Designing a nanobody against a DUF1330 protein

A proline stands exposed at the start of a helix, surrounded by nanobody side chains. It belongs to the target, a DUF1330 domain-containing protein from Pseudomonadota, whose binding site also takes in nearby strands and loops. All structures and changes in binding here come from calculation, not experiment.

Target sequence: MSKGYWIVRVSVTNPEGYPAYLQAAKPAFEKYGAHFVVRGGQYECMEGTARERNVVVEFADLATANACYQSPEYQAAKAVRQRHAEADFVIIEGA

Starting nanobody: QVQLVESGGRLVQTGGSLRLSCAASGDLSDVFMLGWFRQAPGKEREFVAAIWVAGSSKYYADSVAGRFTISRDNAKNTVALQMNSLKPEDTAIYYCAALSDDLSLEDGLYWGQGTQVTVSS

A model of the two together, with the target as the first chain:
């Protein structure tokens, strides 16, 4: 069974408020078994444009990755995130 | 754990300049931004400036934009705040802060003890 992934590229627009998003998202990450494989590490923009924070989260499968995103817990956290950050957010099946 | 130690706060005249420094130590692996907040007497703590650990982008509150510059020395794990054209309303305790991905932290922040900046007329 292929894993499911979140690929998220983030620019924080309000640093004071962004930590509240991280705290609000914690229940969703715990409930759906989120495993952070990339979390804000050093990066180089080799082509195109990059955002400052790059995150890859692994889930048991694509259905679980989608369920976490659509969960009431994550949707509440998303509302906080969208007030304090801009993101390109992709959910994708692994190989 | 992250430890933050500020230095450089002092009394300066209106129009003067001052440089604050913050040394960060401990396990910084979950820290994604370093920055400065300040608290004036009788007011709530407010954001001043922040810098990304990974990407070098900088953020400033409107009240300090163009006058303050944040910078970071990766080799020394220090962050600095150069404050120019100081005004009496810049008088506050300045706190170094680290924004962390460590979800065991209740508010997502580590704080220094603060350093007093006083700008006299």
């Amino acid at each position: 069974m292929s894993k499911g992934y979140w690929i998220v590229r983030v620019s924080v627009t309000n640093p004071e408020g962004y930590p509240a998003y991280l705290q609000a998202a914690k229940p969703a990450f715990e409930k759906y078994g989120a495993h952070f494989v990339v979390r804000g590490g050093q990066y180089e923009c080799m082509e195109g444009t990059a955002r400052e924070r790059n995150v890859v989260v692994e889930f048991a499968d694509l259905a679980t990755a989608n369920a976490c995103y659509q969960s009431p817990e994550y949707q509440a956290a998303k509302a906080v995130r969208q007030r304090h950050a801009e993101a390109d957010f992709v959910i994708i099946e692994g190989a | 754990q992250v430890q933050l130690v500020e230095s450089g706060g002092r009394l300066v005249q209106t129009g003067g300049s001052l440089r604050l420094s913050c040394a960060a130590s401990g396990d910084l692996s979950d820290v994604f931004m370093l920055g400065w907040f300040r608290q004036a007497p009788g007011k709530e703590r407010e954001f001043v400036a922040a810098i990304w650990v990974a990407g070098s982008s900088k953020y400033y509150a409107d009240s300090v934009a163009g006058r303050f510059t944040i910078s970071r020395d990766n080799a020394k794990n220090t962050v600095a705040l150069q404050m120019n054209s100081l005004k009496p309303e810049d008088t506050a305790i300045y706190y170094c802060a680290a924004l962390s991905d460590d979800l065991s932290l209740e508010d997502g922040l580590y704080w220094g003890q603060g350093t007093q900046v006083t700008v006299s007329s």

Numbering runs sequentially along each chain, not by an antibody scheme. Each round edits the binder's parent sequence, the best design so far, and is judged against it.

What happens when aspartate 101 to tryptophan and aspartate 107 to threonine are made together in CDR3?

Result: Predicted affinity is lower, and the model finds no reliable placement for the binder. Its Asp101 formed salt bridges with target Arg39 and Arg53, while its Asp107 only grazed target Pro19. A bulky ring beside the arginines is the likelier cause, though the edits are not separated here.

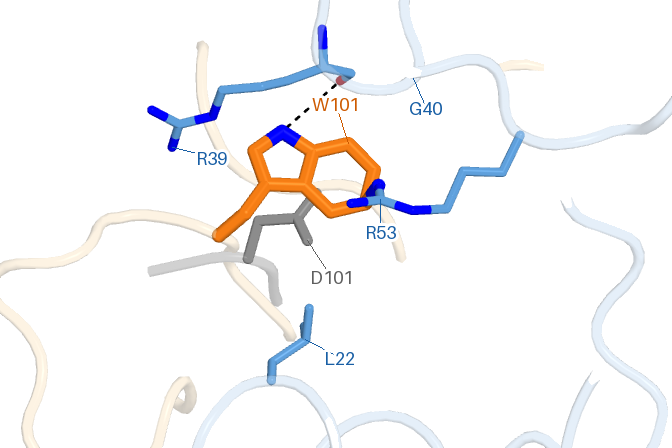
Aspartate 101 to tryptophan near target Arg39 and Arg53, with the old side chain gray, the new one orange and target residues blue. Here and below, any dashes link polar atoms that lie close in one sampled model; some don't hold up in repeat predictions, and the text doesn't count them.

What about alanine 54 to tyrosine in CDR2, with glycine 108 to tyrosine in CDR3?

Result: The pair is expected to enhance affinity and becomes the parent sequence. Binder Tyr54 keeps alanine's contacts with target Gln42 and Tyr43 and adds Gly41. Binder Tyr108 lies against target Pro19, Leu22 and Gln23, a helix that glycine hardly reached. Both rings plausibly cover more surface, but neither can take the credit alone.

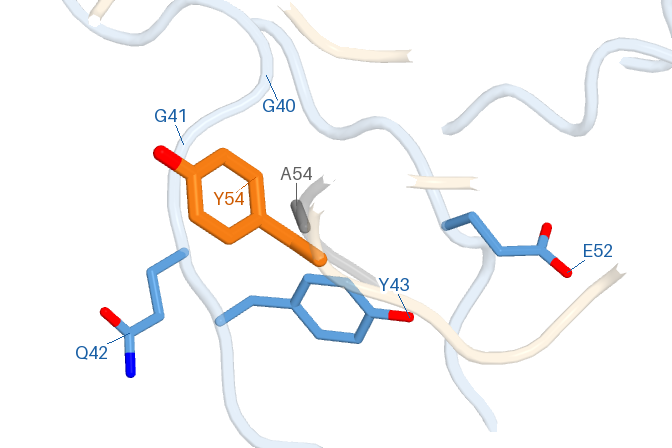
Alanine 54 to tyrosine beside target Gly41, Gln42 and Tyr43.

How does tyrosine 54 to alanine fare alongside tyrosine 108 to tryptophan?

Result: This variant scores below the parent sequence. Binder Ala54 holds only target Tyr43, while binder Trp108 trades target Pro19 for Lys26 farther along the helix. Either shift could be responsible.

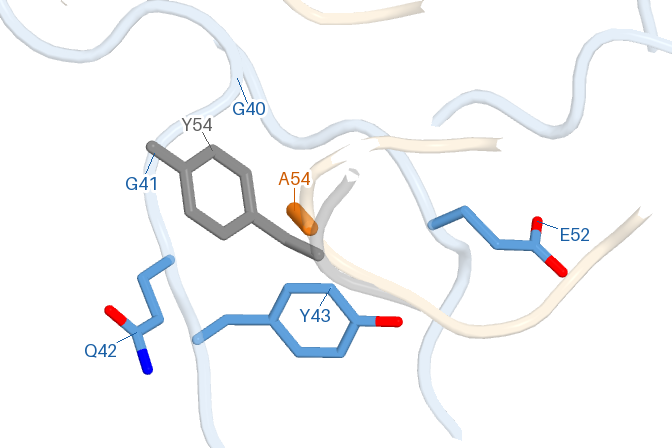
Tyrosine 54 to alanine beside target Gly41, Gln42 and Tyr43.

What does glycine 55 to aspartate do in CDR2?

Result: The design is far less likely to bind, by the model, and has no dependable pose. Binder Gly55 only brushed target Tyr43. Aspartate may crowd this spot or be repelled by the target's nearby Glu52.

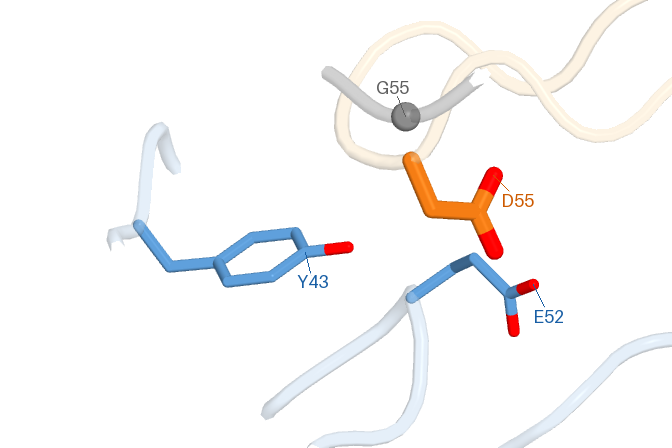
Glycine 55 to aspartate, overlaid on the parent pose, near target Tyr43 and Glu52.

How does the interface respond to aspartate 101 to glutamine?

Result: Predicted affinity is lower. The binder's glutamine hydrogen-bonds to target Arg39 and Arg53, but the salt bridges are gone, as is the contact with target Leu22. Either the missing charge or the longer side chain could matter.

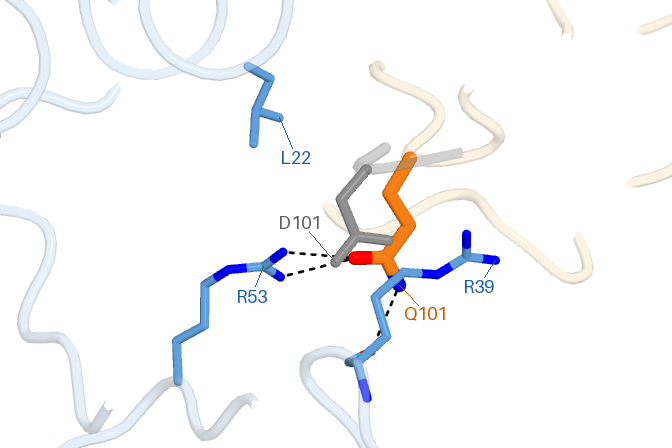
Aspartate 101 to glutamine among target Leu22, Arg39 and Arg53.

What follows from phenylalanine 32 to tyrosine in CDR1?

Result: The edit is expected to reduce affinity. Binder Phe32 rested against target Tyr18 and Arg53, and tyrosine keeps only Tyr18. The added hydroxyl gains no hydrogen bond to the target and may push the ring out of place.

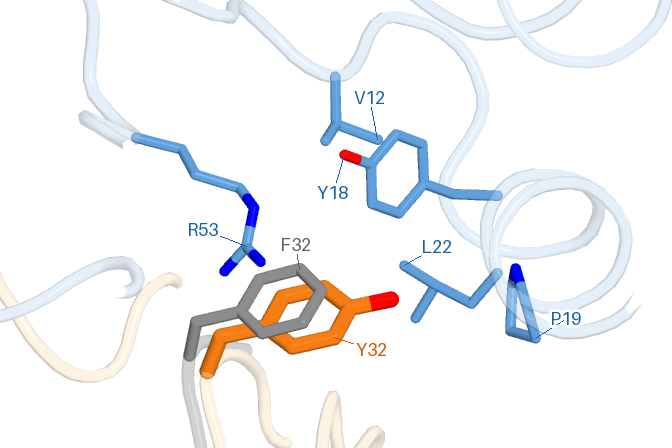
Phenylalanine 32 to tyrosine near target Tyr18 and Arg53.

What does aspartate 107 to threonine do by itself?

Result: It scores about level with the parent sequence and is not kept. Binder Asp107 skimmed target Pro19 and Gln23, and threonine makes no lasting contact. Although the parent has since changed, this points toward binder Trp101 as the problem in the first round.

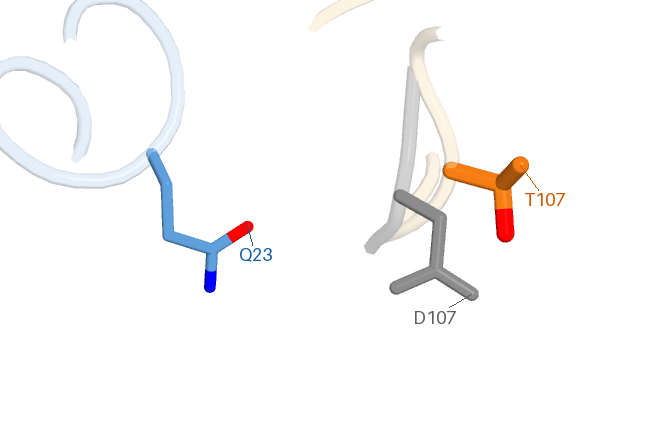
Aspartate 107 to threonine near target Gln23.

And aspartate 101 to glycine, which removes the side chain?

Result: Predicted affinity is essentially unchanged, so the parent sequence stands. The binder's glycine only grazes target Leu22, Arg39 and Arg53. The salt bridges therefore seem to bring little net gain, perhaps because burying charges costs them their surrounding water. Glutamine's trouble now looks more like size than charge.

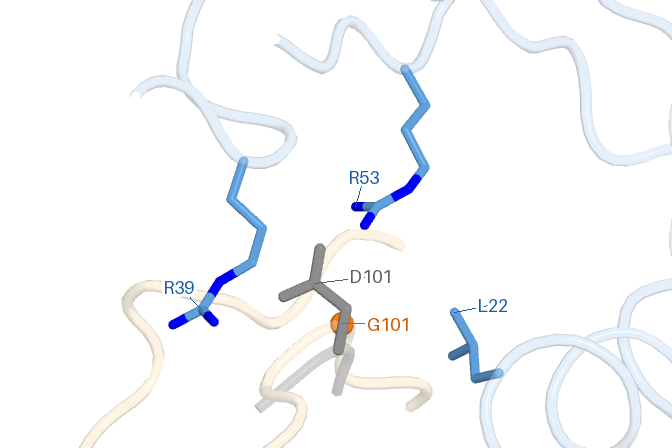
Aspartate 101 to glycine among target Leu22, Arg39 and Arg53.

How does leucine 99 to phenylalanine fare in CDR3?

Result: It scores above the parent sequence and is carried forward. Binder Leu99 touched target Tyr18 and Pro19, whereas phenylalanine contacts Pro15 and Pro19. Aromatic faces pack well against proline rings, which may explain the gain. Binder Asp107 also picks up a backbone hydrogen bond to target Gln23, while a few contacts elsewhere lapse.

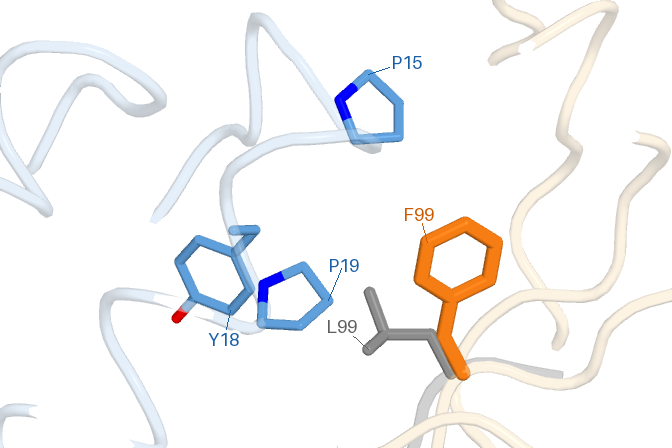
Leucine 99 to phenylalanine beside target Pro15, Tyr18 and Pro19.

What comes of phenylalanine 32 to leucine?

Result: Predicted affinity is much lower. In the current parent, binder Phe32 sits against target Tyr18 and Leu22. Leucine loses both and scarcely reaches target Arg53. Together with the tyrosine variant, this suggests a spot that suits a flat, wholly nonpolar ring.

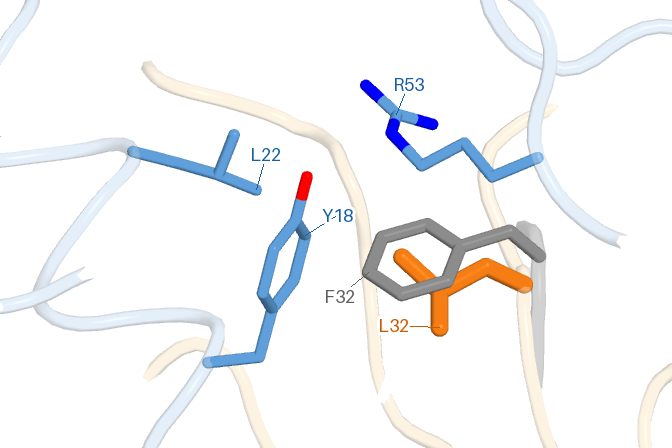
Phenylalanine 32 to leucine near target Tyr18, Leu22 and Arg53.

What if aspartate 30 to serine in CDR1 accompanies phenylalanine 99 to lysine?

Result: The variant scores far below the parent sequence, with no trustworthy pose. The edits remove binder Asp30's salt bridge to target Arg39 and replace the ring on target Pro15 and Pro19 with a charged chain. Lysine seems ill suited to that nonpolar patch, but its share of the loss is unknown.

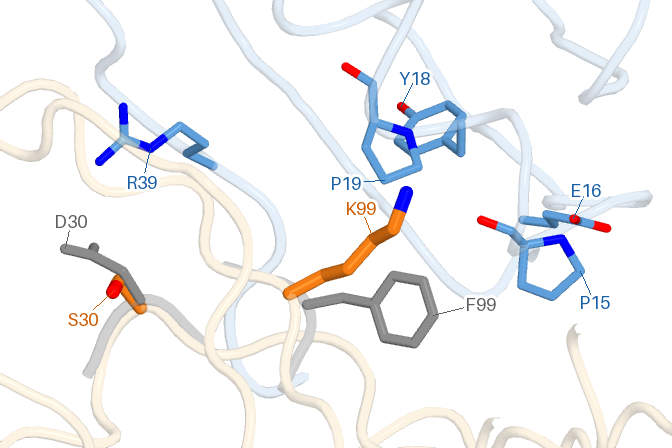
Phenylalanine 99 to lysine and aspartate 30 to serine, overlaid on the parent pose, near target Pro15, Pro19 and Arg39.

Where does tyrosine 54 to glutamine lead?

Result: Binding is less likely, by the model. Binder Tyr54 spanned target Gly41, Gln42 and Tyr43, while glutamine touches only Gln42. This lone edit shows that the tyrosine matters, probably because a broad ring covers the loop better than a flexible polar chain.

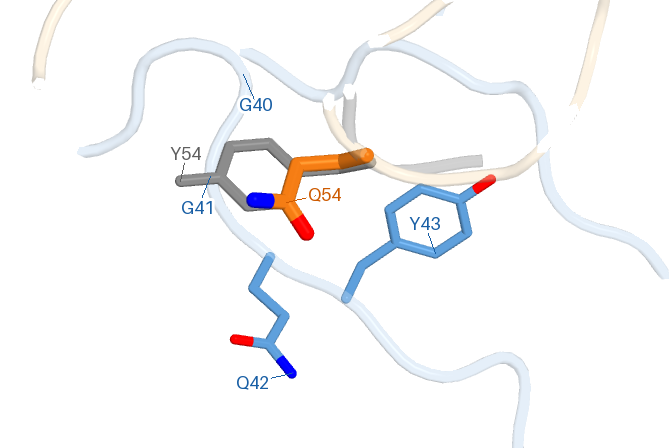
Tyrosine 54 to glutamine beside target Gly41, Gln42 and Tyr43.

What is the effect of tyrosine 59 to histidine in CDR2?

Result: The two designs score about the same, and tyrosine stays. The binder's histidine retains target Thr13 and Pro15 but gives up both the packing and the backbone hydrogen bond with Val12. A ring against the proline may be enough here.

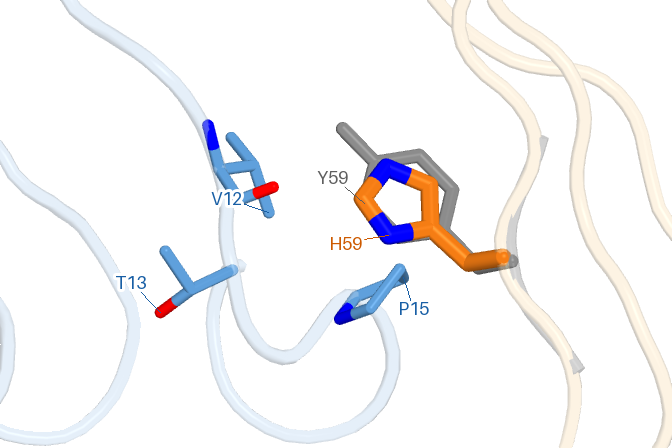
Tyrosine 59 to histidine near target Val12, Thr13 and Pro15.

How do tryptophan 52 to lysine and tyrosine 54 to aspartate behave together?

Result: They are expected to reduce affinity sharply, and the model cannot settle on a pose. Binder Trp52 lay across target Val12, Glu52 and Arg53, and binder Tyr54 covered the loop from target Gly41 to Tyr43. Charged side chains probably cannot replace so much aromatic surface, though the blame cannot be divided.

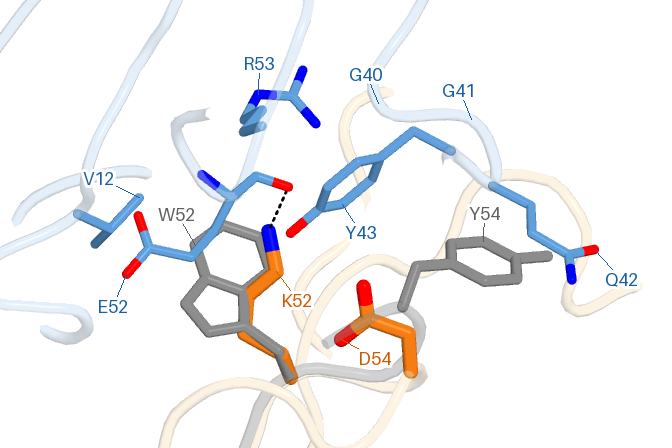
Tryptophan 52 to lysine and tyrosine 54 to aspartate near target Val12, Gln42, Tyr43, Glu52 and Arg53.

What about aspartate 101 to glutamate, which keeps the charge?

Result: Predicted affinity is lower. The binder's glutamate forms salt bridges with target Arg39 and Arg53, where this parent's aspartate bridges only Arg53. Elsewhere, however, binder Tyr54 leaves target Tyr43 and binder Leu109 leaves target Pro19. As with glutamine, the extra length may disturb the fit.

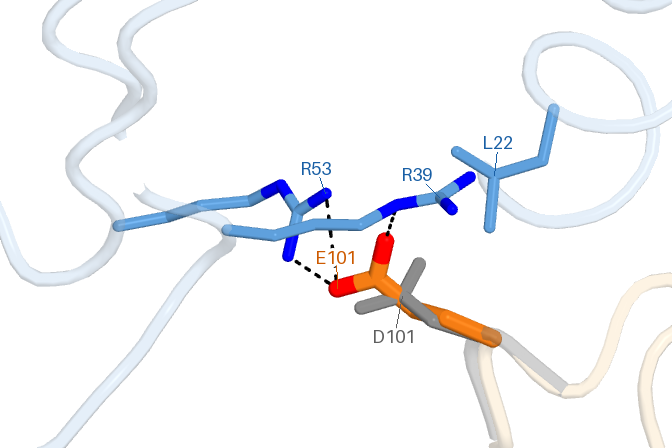
Aspartate 101 to glutamate among target Leu22, Arg39 and Arg53.

What happens with alanine 50 to leucine in CDR2?

Result: The design is much less likely to bind, by the model. Both side chains touch target Pro15, but with leucine present, binder Phe99 loses that proline and binder Tyr59 loses target Thr13. The larger residue probably crowds its neighbors out of position.

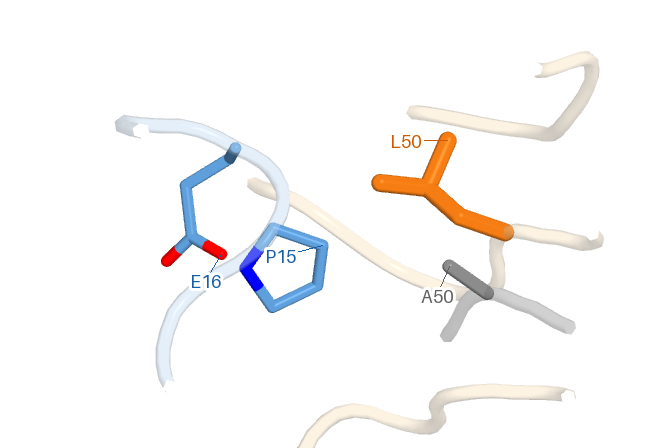
Alanine 50 to leucine beside target Pro15 and Glu16.

And what does glycine 55 to alanine do?

Result: Predicted affinity is much higher, and this becomes the parent sequence. Where the binder's glycine hardly met target Tyr43, alanine packs against target Glu52. A methyl group may fill a small gap without aspartate's charge, and may also steady the loop. The new contact alone does not explain so large a gain.

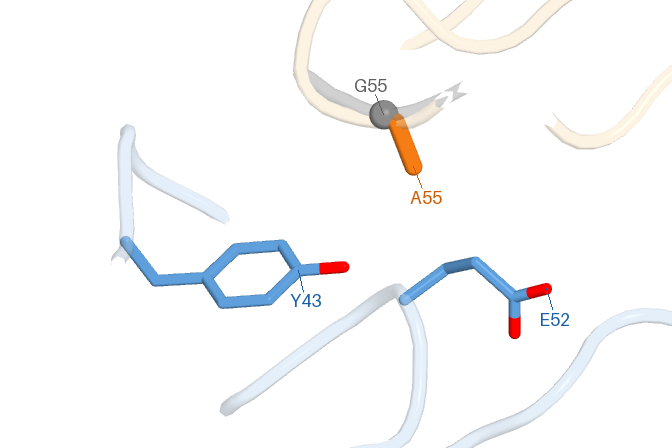
Glycine 55 to alanine near target Tyr43 and Glu52.

The best design overall carries alanine 54 to tyrosine, glycine 55 to alanine, leucine 99 to phenylalanine and glycine 108 to tyrosine. It scores far above the starting nanobody, and its interface is modelled with confidence.

Final nanobody: QVQLVESGGRLVQTGGSLRLSCAASGDLSDVFMLGWFRQAPGKEREFVAAIWVYASSKYYADSVAGRFTISRDNAKNTVALQMNSLKPEDTAIYYCAAFSDDLSLEDYLYWGQGTQVTVSS

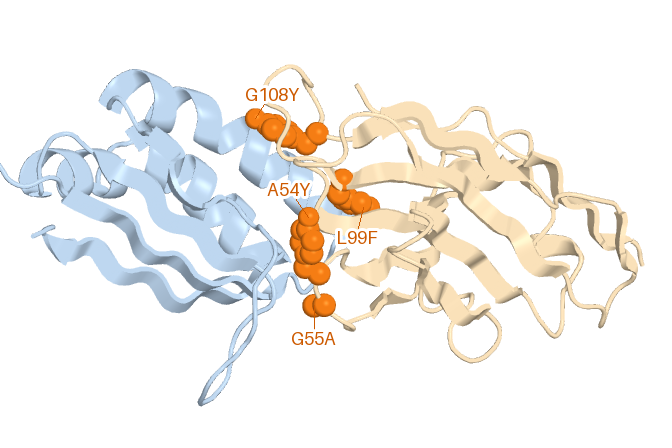
The final complex, with the target pale blue, the binder pale orange and side chains that differ from the start as orange spheres.

Against this target, the predictions favor aromatic rings on the helix and the neighboring loop. Binder position 99 prefers phenylalanine against target Pro15 and Pro19, position 32 phenylalanine against target Tyr18 and Leu22, and position 54 tyrosine along target Gly41 to Tyr43. Binder Trp52 and Tyr108 also carry the modelled interface, though neither is tested alone, and position 59 accepts tyrosine or histidine.

Between the rings, the predictions favor small side chains: alanine at binder position 50 beside target Pro15, alanine at 55 beside target Glu52, and aspartate or glycine at 101 by the target's arginines. They argue against added bulk at 50 or 101, an acid at 55, and charged replacements for the rings, even where an edit offers another salt bridge.